# Sequence swaps in a nanobody against CheW

The target is the purine-binding chemotaxis protein CheW from a Syntrophomonadaceae bacterium.

Target sequence: MDNIQVVAFRLGESTFAVDIMKVKEILKTQPVTKLPVSDLSLLGVIKVRGKIVPVVDSRAKLGIENTDMTDNSRLLLVEKAGTTVGMLVDEVTEVMTINQEQIEKAEDIGVSIENTGCIVGVAKIEDKLMTFLDTDLLL

Starting nanobody, numbered sequentially along the chain: EVQLVESGGGLVQPGGSLRLSCAASGGTISGFAVGWFRQAPGKEREFVAAIDSFLGVTAYADSVKGRFTISADNSKNTAYLQMNSLKPEDTAVYYCAKQYGLRWLDWGQGTLVTVSS

Co-folded model of the target and the binder:
Amino acid sequence: MDNIQVVAFRLGESTFAVDIMKVKEILKTQPVTKLPVSDLSLLGVIKVRGKIVPVVDSRAKLGIENTDMTDNSRLLLVEKAGTTVGMLVDEVTEVMTINQEQIEKAEDIGVSIENTGCIVGVAKIEDKLMTFLDTDLLL
Amino acid sequence: EVQLVESGGGLVQPGGSLRLSCAASGGTISGFAVGWFRQAPGKEREFVAAIDSFLGVTAYADSVKGRFTISADNSKNTAYLQMNSLKPEDTAVYYCAKQYGLRWLDWGQGTLVTVSS
Repeated sequence: MDNIQVVAFRLGESTFAVDIMKVKEILKTQPVTKLPVSDLSLLGVIKVRGKIVPVVDSRAKLGIENTDMTDNSRLLLVEKAGTTVGMLVDEVTEVMTINQEQIEKAEDIGVSIENTGCIVGVAKIEDKLMTFLDTDLLL
Repeated sequence: EVQLVESGGGLVQPGGSLRLSCAASGGTISGFAVGWFRQAPGKEREFVAAIDSFLGVTAYADSVKGRFTISADNSKNTAYLQMNSLKPEDTAVYYCAKQYGLRWLDWGQGTLVTVSS
């Protein structure tokens, strides 16, 4: 009864998921116009249908070793506080429907959320470990 | 490519304990989730437990929760499966593997655990 759709994606070799209702669209990567800022996770901006969209490196936000973009890299356009932010990910693996009961909340399984405050839960989906993120806390 | 080598299997009586090791080379275990699987004769391979030591997250199959504990020692580049309160139903060849996206890769060759009187 409590099914949700999620976008599963890879950062480094780890698998993450976000609620599809937070994702406005998924784009192939495009050249990013770099900005002279001190925030290492901000890659710069892109233009999408005439609008300027900031691009954030999700790997840097989570402390995952950065690698160069590849043909598999994608931009997840997500909404944050009424604006659109592009989330750079290493690969979008699947859009899937899961039962919310399969998600064990971080506080219920003894995982310290102090290490990564944006982790909201973990699930075993078809024998795979999947870590659920809150994009509002991540971005 | 990562090479994973399991060890620690053996014969144990019901109610006993064993600790399995999954030693990695060619990659750092904190860079990926490590999983343990098992396959009993005549059955399909089944998930047992997984850990991503960088993120501090774990998952277990329902059949082993409360009895098995997965952990990692990054200084030894090794993941462990502590198996307590073993039952004859736990008899299987145990494999470790690396998770890459939604796939399990780089399977080890396995270590046999036999739980019998």

Every structure here is a computed model, and every verdict on binding comes from scoring such models, not from a laboratory measurement.

## D52R + T58S + W104K

What happens when the starting design takes D52R and T58S in CDR2 together with W104K in CDR3?

This variant is predicted to be very harmful, so the starting design remains the running best. Originally, D52 hydrogen-bonds to the target's S14, the W104 side chain hydrogen-bonds to the backbone of the target's D127, and T58 only grazes V122 and L129. The model can't place the new side chains reliably. Reversing the charge at 52 is a plausible cause, but the three swaps are not separated.

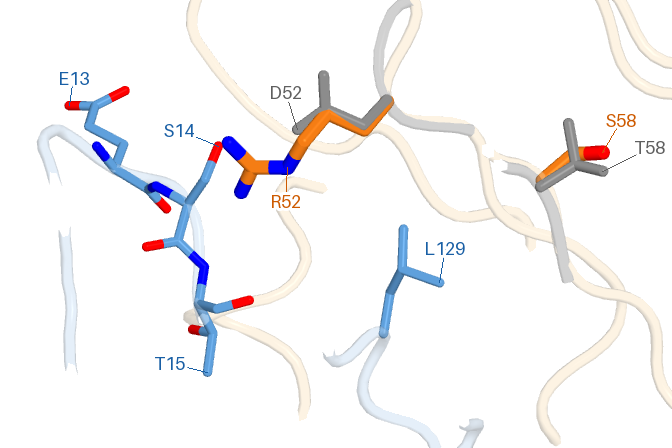
Close-up of D52R and T58S laid onto the earlier pose, with old side chains gray, new ones orange, and target residues E13, S14, T15 and L129 blue. Each close-up shows one of several predicted models, with close polar atoms joined by dashes; the description keeps to bonds found in a majority of the models.

## L102W

Does a large aromatic ring at CDR3 position 102 do better than leucine?

L102W is predicted to boost binding, and it becomes the running best. L102 rests against T93, E94 and K128 of the target. W102 covers more ground, lying against T15, T93, M96, I125, E126, K128 and M130, and it adds a hydrogen bond to E126. The likely reason is size: tryptophan offers much more surface, plus a polar group that leucine lacks.

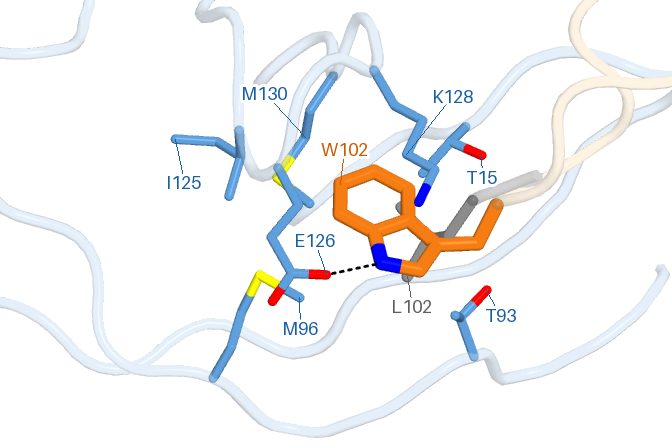
Close-up of L102W with target residues T15, T93, M96, I125, E126, K128 and M130.

## F54W + Y100M + W102E

Can the running best accept F54W in CDR2 along with Y100M and W102E in CDR3?

A large predicted loss follows, and the running best stands. Before the swaps, F54 sits against G63, I64 and I113, Y100 hydrogen-bonds to R10 and leans on R10 and E13, and W102 makes its broad contact. None of the replacements has a dependable modelled position. W102E may well contribute, since it trades a broad ring for a negative charge near the target's own E126, but the variant doesn't isolate it.

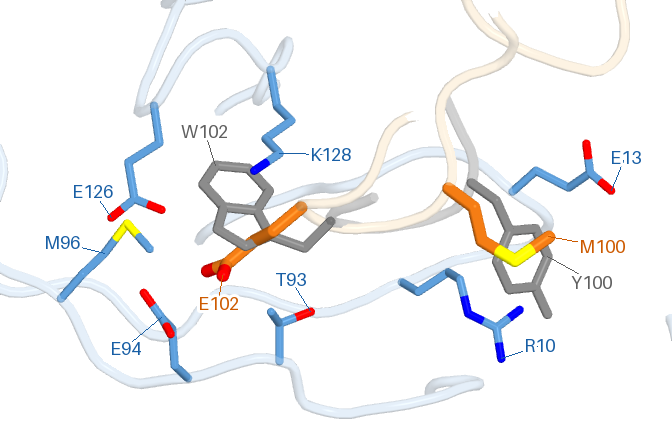
Close-up of W102E and Y100M laid onto the earlier pose, with target residues R10, E13, T93, E94, M96, E126 and K128.

## F54N + V57T + W104Y

What if three positions turn more polar at once, with F54N and V57T in CDR2 and W104Y in CDR3?

Together they bring a predicted gain, and this variant is the new running best. N54 has no lasting contact with the target, T57 still touches V122, and Y104 keeps both the side-chain hydrogen bond to D127's backbone and the contact with D127 and K128. G101 gains a backbone hydrogen bond to E13, while K98 loses its salt bridge with E13, Q99 its contact with L129, and Y100 its hydrogen bond to R10. That tally doesn't explain the improvement, and no single swap can claim it.

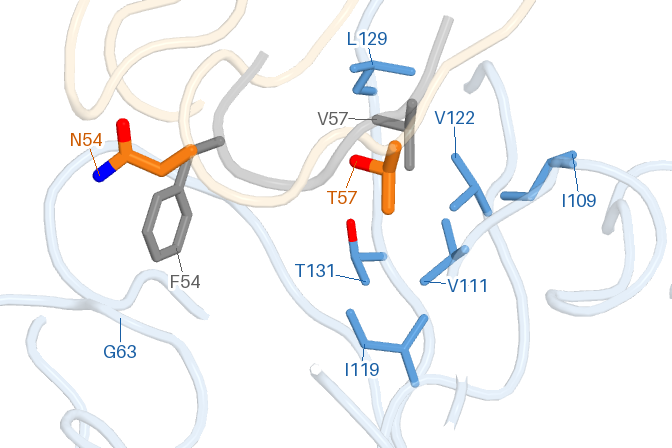
Close-up of V57T and F54N with target residues G63, I109, V111, I119, V122, L129 and T131.

## Q99G

How much rests on the side chain of Q99 in CDR3?

A great deal, it seems: Q99G is predicted to diminish binding severely, and the running best is unchanged. The Q99 side chain hydrogen-bonds to the backbone of the target's L129 and lies against K128. Glycine has no side chain to do either, which probably accounts for the loss, although the variant's own pose is too uncertain to read.

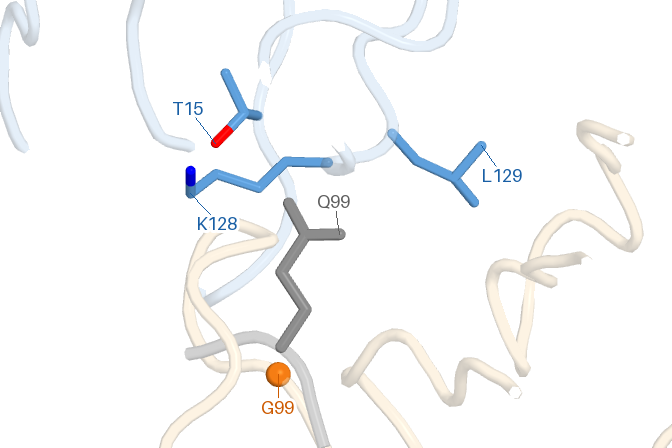
Close-up of Q99G laid onto the earlier pose, with target residues T15, K128 and L129.

## A50P + G56S

Will CDR2 tolerate A50P and G56S as a pair?

The pair is predicted to be strongly harmful, and the running best holds. A50 sits against the target's L129, whereas G56 has only a slight contact with V111. Proline restricts the backbone and may disturb the loop, but the modelled pose is unreliable and the two swaps can't be told apart.

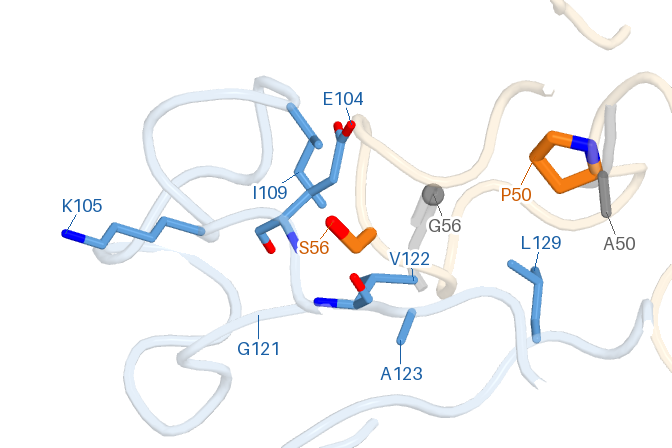
Close-up of G56S and A50P laid onto the earlier pose, with target residues E104, K105, I109, G121, V122, A123 and L129.

## G31L + G101L

What does leucine do in place of two glycines, G31 in CDR1 and G101 in CDR3?

The prediction is a heavy loss, leaving the running best in place. G31 merely brushes E13 and S14, but G101 joins the target through backbone hydrogen bonds to E13 and T15. Leucine keeps a backbone, so the trouble may be the bulk of its side chain in a close-fitting spot. No trustworthy pose confirms this, and G31L could share the blame.

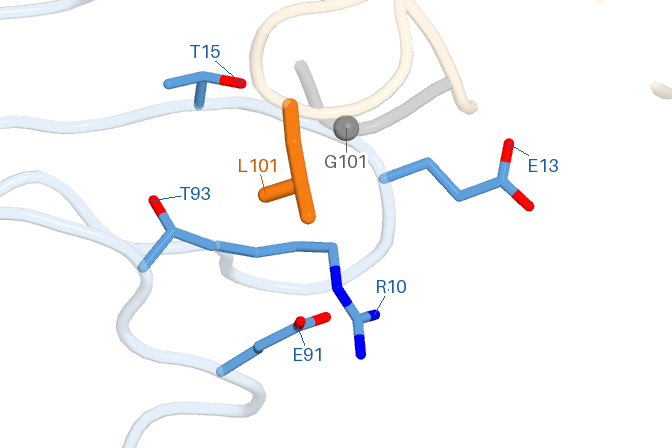
Close-up of G101L with target residues R10, E13, T15, E91 and T93.

## T58I + Y100F

Can T58I in CDR2 and Y100F in CDR3, both shifts toward greasier side chains, improve the running best?

The two swaps are predicted to be helpful together, and they are carried forward. I58 still has only light contact, now with E104, V122 and L129. F100 settles against R10 and E13, where Y100 had been grazing E13 alone. Elsewhere, the N54 side chain gains a hydrogen bond to L62's backbone, L55 reaches I119, and K98 regains its salt bridge with E13, while G101 gives up one of its backbone hydrogen bonds to E13. The fuller contact is a likely reason, though credit can't be split between the swaps.

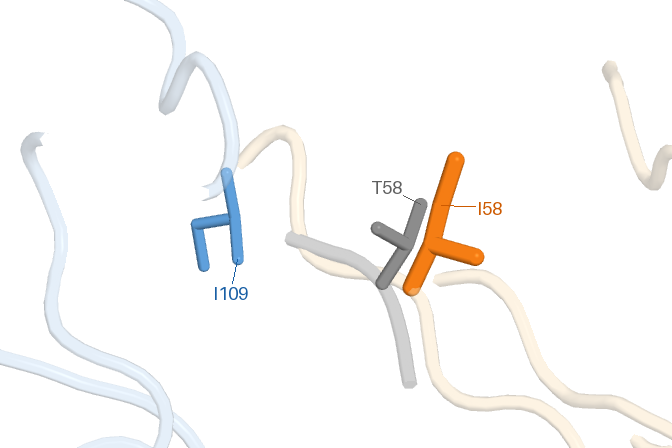
Close-up of T58I with target residue I109.

## T57I + F100R + W102L

What if T57I in CDR2 joins F100R and W102L in CDR3?

Binding is predicted to fall sharply, and the running best stays. I57 holds V122 and adds T131. R100 forms a salt bridge with E13 but also puts a positive charge close to the target's R10. L102 keeps T15 and K128 and touches E94, but it loses T93, M96, I125, M130 and both its contact with and hydrogen bond to E126. Q99 gains L129, while N54 loses its hydrogen bond and L55 loses I119 and T131. The smaller side chain at 102 is a reasonable suspect, not a proven one.

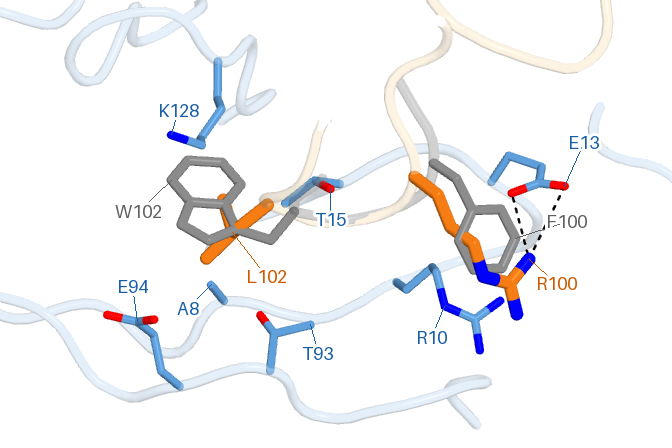
Close-up of W102L and F100R with target residues A8, R10, E13, T15, T93, E94 and K128.

## G31R

Does a positive charge at CDR1 position 31 find a use?

G31R is predicted to be harmless, with no real change in either direction, so it isn't adopted. G31 has only faint contact with E13, while R31 forms a salt bridge with the target's E65. The opposite charges do meet, but the new bond brings no predicted benefit, perhaps because it lies at the margin of the interface.

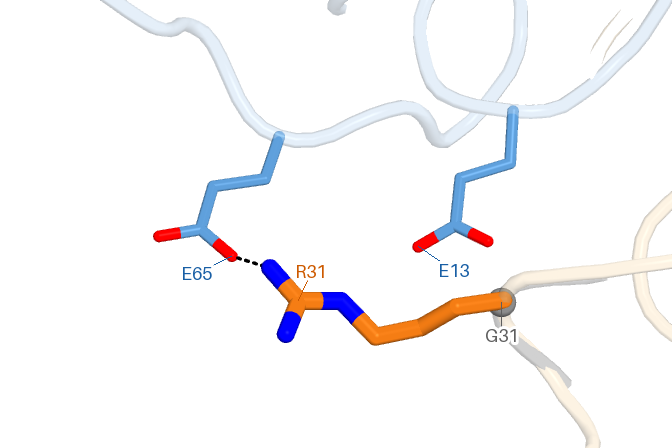
Close-up of G31R with target residues E13 and E65.

## Q99F

If glycine is too little at position 99, would phenylalanine serve?

Q99F is also predicted to be severely harmful, and the running best remains. What is at stake is again the side-chain hydrogen bond to L129's backbone and the contact with K128. Phenylalanine has bulk but can't make that hydrogen bond, so the missing polar group is the likelier problem. The variant's pose is too doubtful to check.

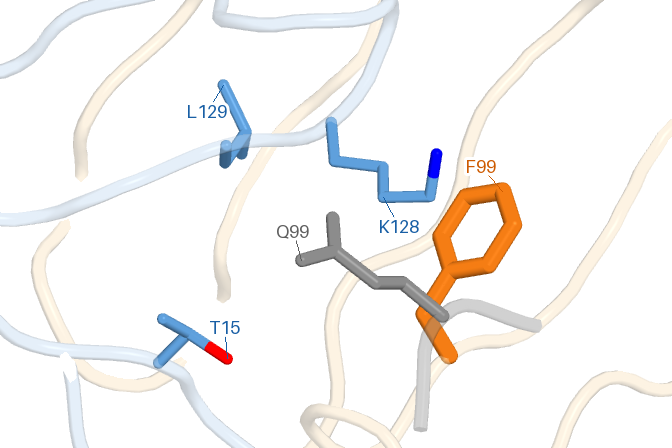
Close-up of Q99F laid onto the earlier pose, with target residues T15, K128 and L129.

## D52S + F100R + W102L

How does D52S in CDR2 fare beside F100R and W102L in CDR3?

A large loss is predicted, and nothing is carried forward. The swaps put at risk D52's hydrogen bond to S14, F100's contact with R10 and E13, and W102's wide footprint and hydrogen bond to E126. Serine is polar but shorter than aspartate and uncharged. With no reliable pose and three swaps at once, the cause stays open.

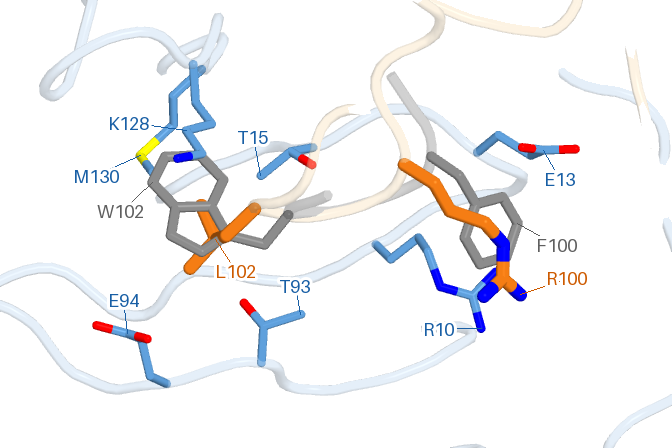
Close-up of W102L and F100R with target residues R10, E13, T15, T93, E94, K128 and M130.

## T57V + W102L + Y104W

Do T57V in CDR2 and W102L + Y104W in CDR3, which restore three starting residues, suit the running best?

They are predicted to diminish binding greatly, so the running best keeps its own residues. V57 touches V122 and L129. L102 retains T15, T93 and K128 and meets E94, but gives up M96, I125, M130 and E126 with its hydrogen bond. W104 keeps the hydrogen bond to D127's backbone yet loses its contact with D127 and K128. Q99 gains L129, F32 loses E13, and L55 loses I119. Reduced surface at 102 may matter most, but the swaps came together.

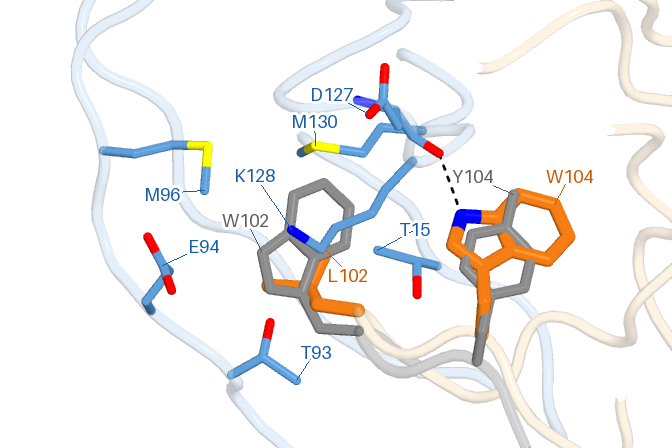
Close-up of W102L and Y104W with target residues T15, T93, E94, M96, D127, K128 and M130.

## F32N

Can asparagine stand in for the aromatic F32 in CDR1?

On its own, F32N is predicted to be very harmful, and the running best is kept. F32 lies against E13. N32 still does, adds S14, and hydrogen-bonds through its side chain to E13's backbone. G31 gains a backbone hydrogen bond to S14 and A33 reaches L129, but W102 loses its contact with and hydrogen bond to E126. Losing the aromatic ring may be costly, though these contacts don't fully explain so large a drop.

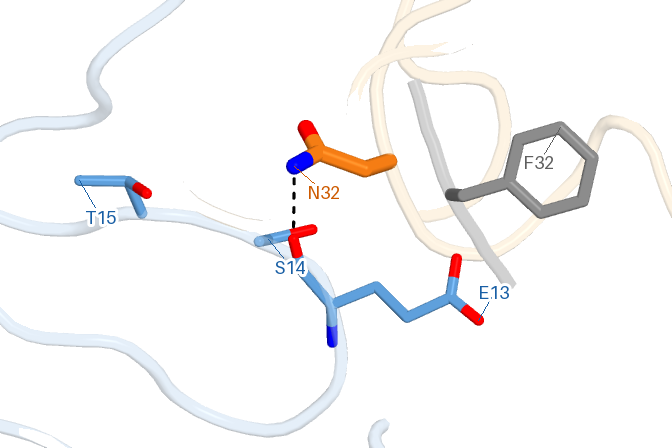
Close-up of F32N with target residues E13, S14 and T15.

## Q99P + G101Y

What becomes of CDR3 with Q99P and G101Y side by side?

The outcome is a severe predicted loss, with the running best untouched. Q99 supplies the side-chain hydrogen bond to L129's backbone, and G101 the backbone hydrogen bonds to E13 and T15. Proline lacks the polar side chain, and tyrosine adds bulk where there was none. Either could be responsible, and the pose is too uncertain to decide.

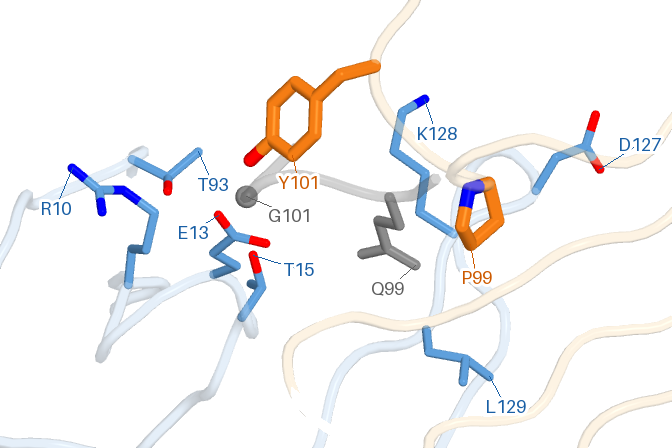
Close-up of G101Y and Q99P laid onto the earlier pose, with target residues R10, E13, T15, T93, D127, K128 and L129.

## G56S + K98R

Is arginine an even trade for lysine at CDR3 position 98, with G56S alongside in CDR2?

This variant is predicted to be strongly harmful, and the running best stays. K98 has a salt bridge with E13, while R98 holds no stable contact despite the same charge. S56 still only skims V111, having lost G56's faint contact with S112. A33 gains L129, but N54 loses its hydrogen bond to L62's backbone. The lost salt bridge is a plausible factor, not an isolated one.

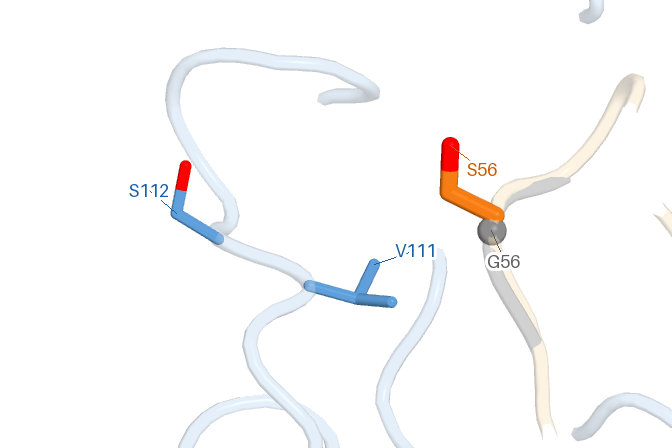
Close-up of G56S with target residues V111 and S112.

## D52L

With nothing else altered, what does leucine do at CDR2 position 52?

D52L alone is predicted to cut binding heavily, so D52 stays in the running best. The hydrogen bond to S14 gives way to simple contact with S14. T57 gains a hydrogen bond to T131 and Q99 gains L129, but F32 loses E13, A50 loses L129, and L55 loses T131. Leucine can't hydrogen-bond through its side chain, which probably explains part of the loss.

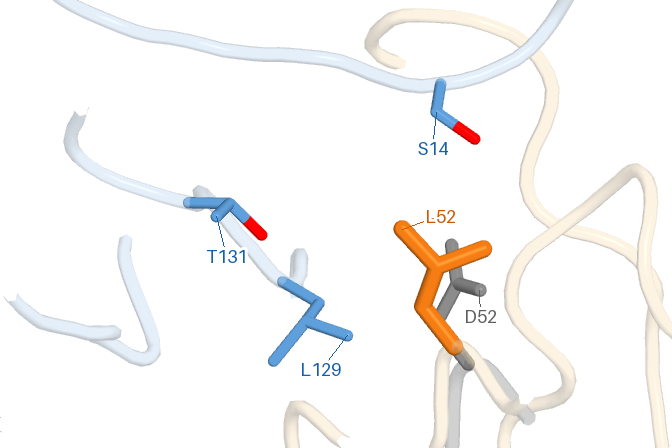
Close-up of D52L with target residues S14, L129 and T131.

## I51T + L55N

Can CDR2 give up two greasy side chains through I51T and L55N?

The predicted effect is a large loss, and the running best is retained. L55 nestles against F16, I119 and T131, while I51 has only marginal contact with L129. Asparagine is a poor match for the greasy F16 and I119, which may be the main fault, but the pose is unreliable and I51T is not ruled out.

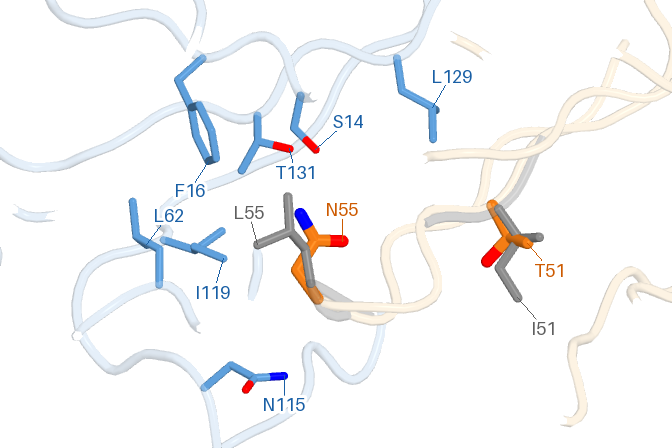
Close-up of L55N and I51T laid onto the earlier pose, with target residues S14, F16, L62, N115, I119, L129 and T131.

## The overall best

The best design is the one reached with T58I + Y100F, which also carries L102W and F54N + V57T + W104Y. It is predicted to bind far better than the starting design, though whether it truly binds is unknown.

Final sequence: EVQLVESGGGLVQPGGSLRLSCAASGGTISGFAVGWFRQAPGKEREFVAAIDSNLGTIAYADSVKGRFTISADNSKNTAYLQMNSLKPEDTAVYYCAKQFGWRYLDWGQGTLVTVSS

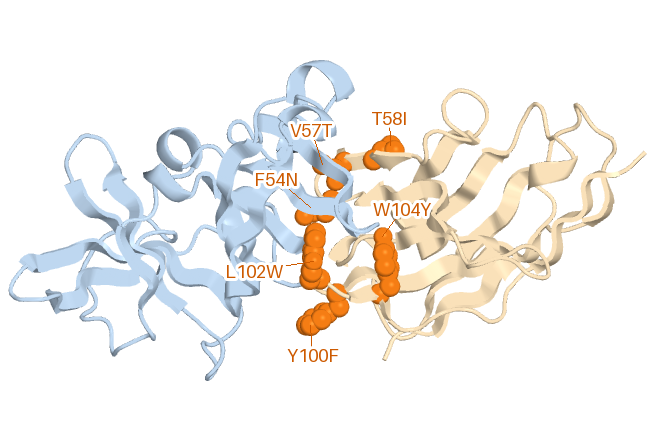
The whole final complex, target pale blue and binder pale orange, with side chains that differ from the start shown as orange spheres.

## What this target wants from a binder

The predictions favor a broad aromatic side chain at 102, where tryptophan spans T15, T93, M96 and the 125–130 stretch of the target. This is the clearest single gain. Every variant that removes W102 is predicted to do much worse, though always with other swaps present.

They also favor a side chain at 99 that can hydrogen-bond to L129's backbone: glycine and phenylalanine each fail alone, and proline fails in company. Position 52 favors aspartate facing S14. Leucine fails there alone, while arginine and serine fail in combinations. F32 is worth keeping, although its contacts only partly show why.

Other preferences are more tentative. Phenylalanine at 100 and tyrosine at 104 belong to the best design, but neither was tested alone. Glycine at 101, lysine at 98 facing E13, and a greasy residue at 55 against F16 and I119 all look worth preserving, since the variants that change them lose heavily, each with a second swap involved.

What to avoid, then, is shrinking W102, removing the polar groups at 52 and 99, or adding bulk at 101. An extra salt bridge is no guarantee of improvement either, as G31R shows.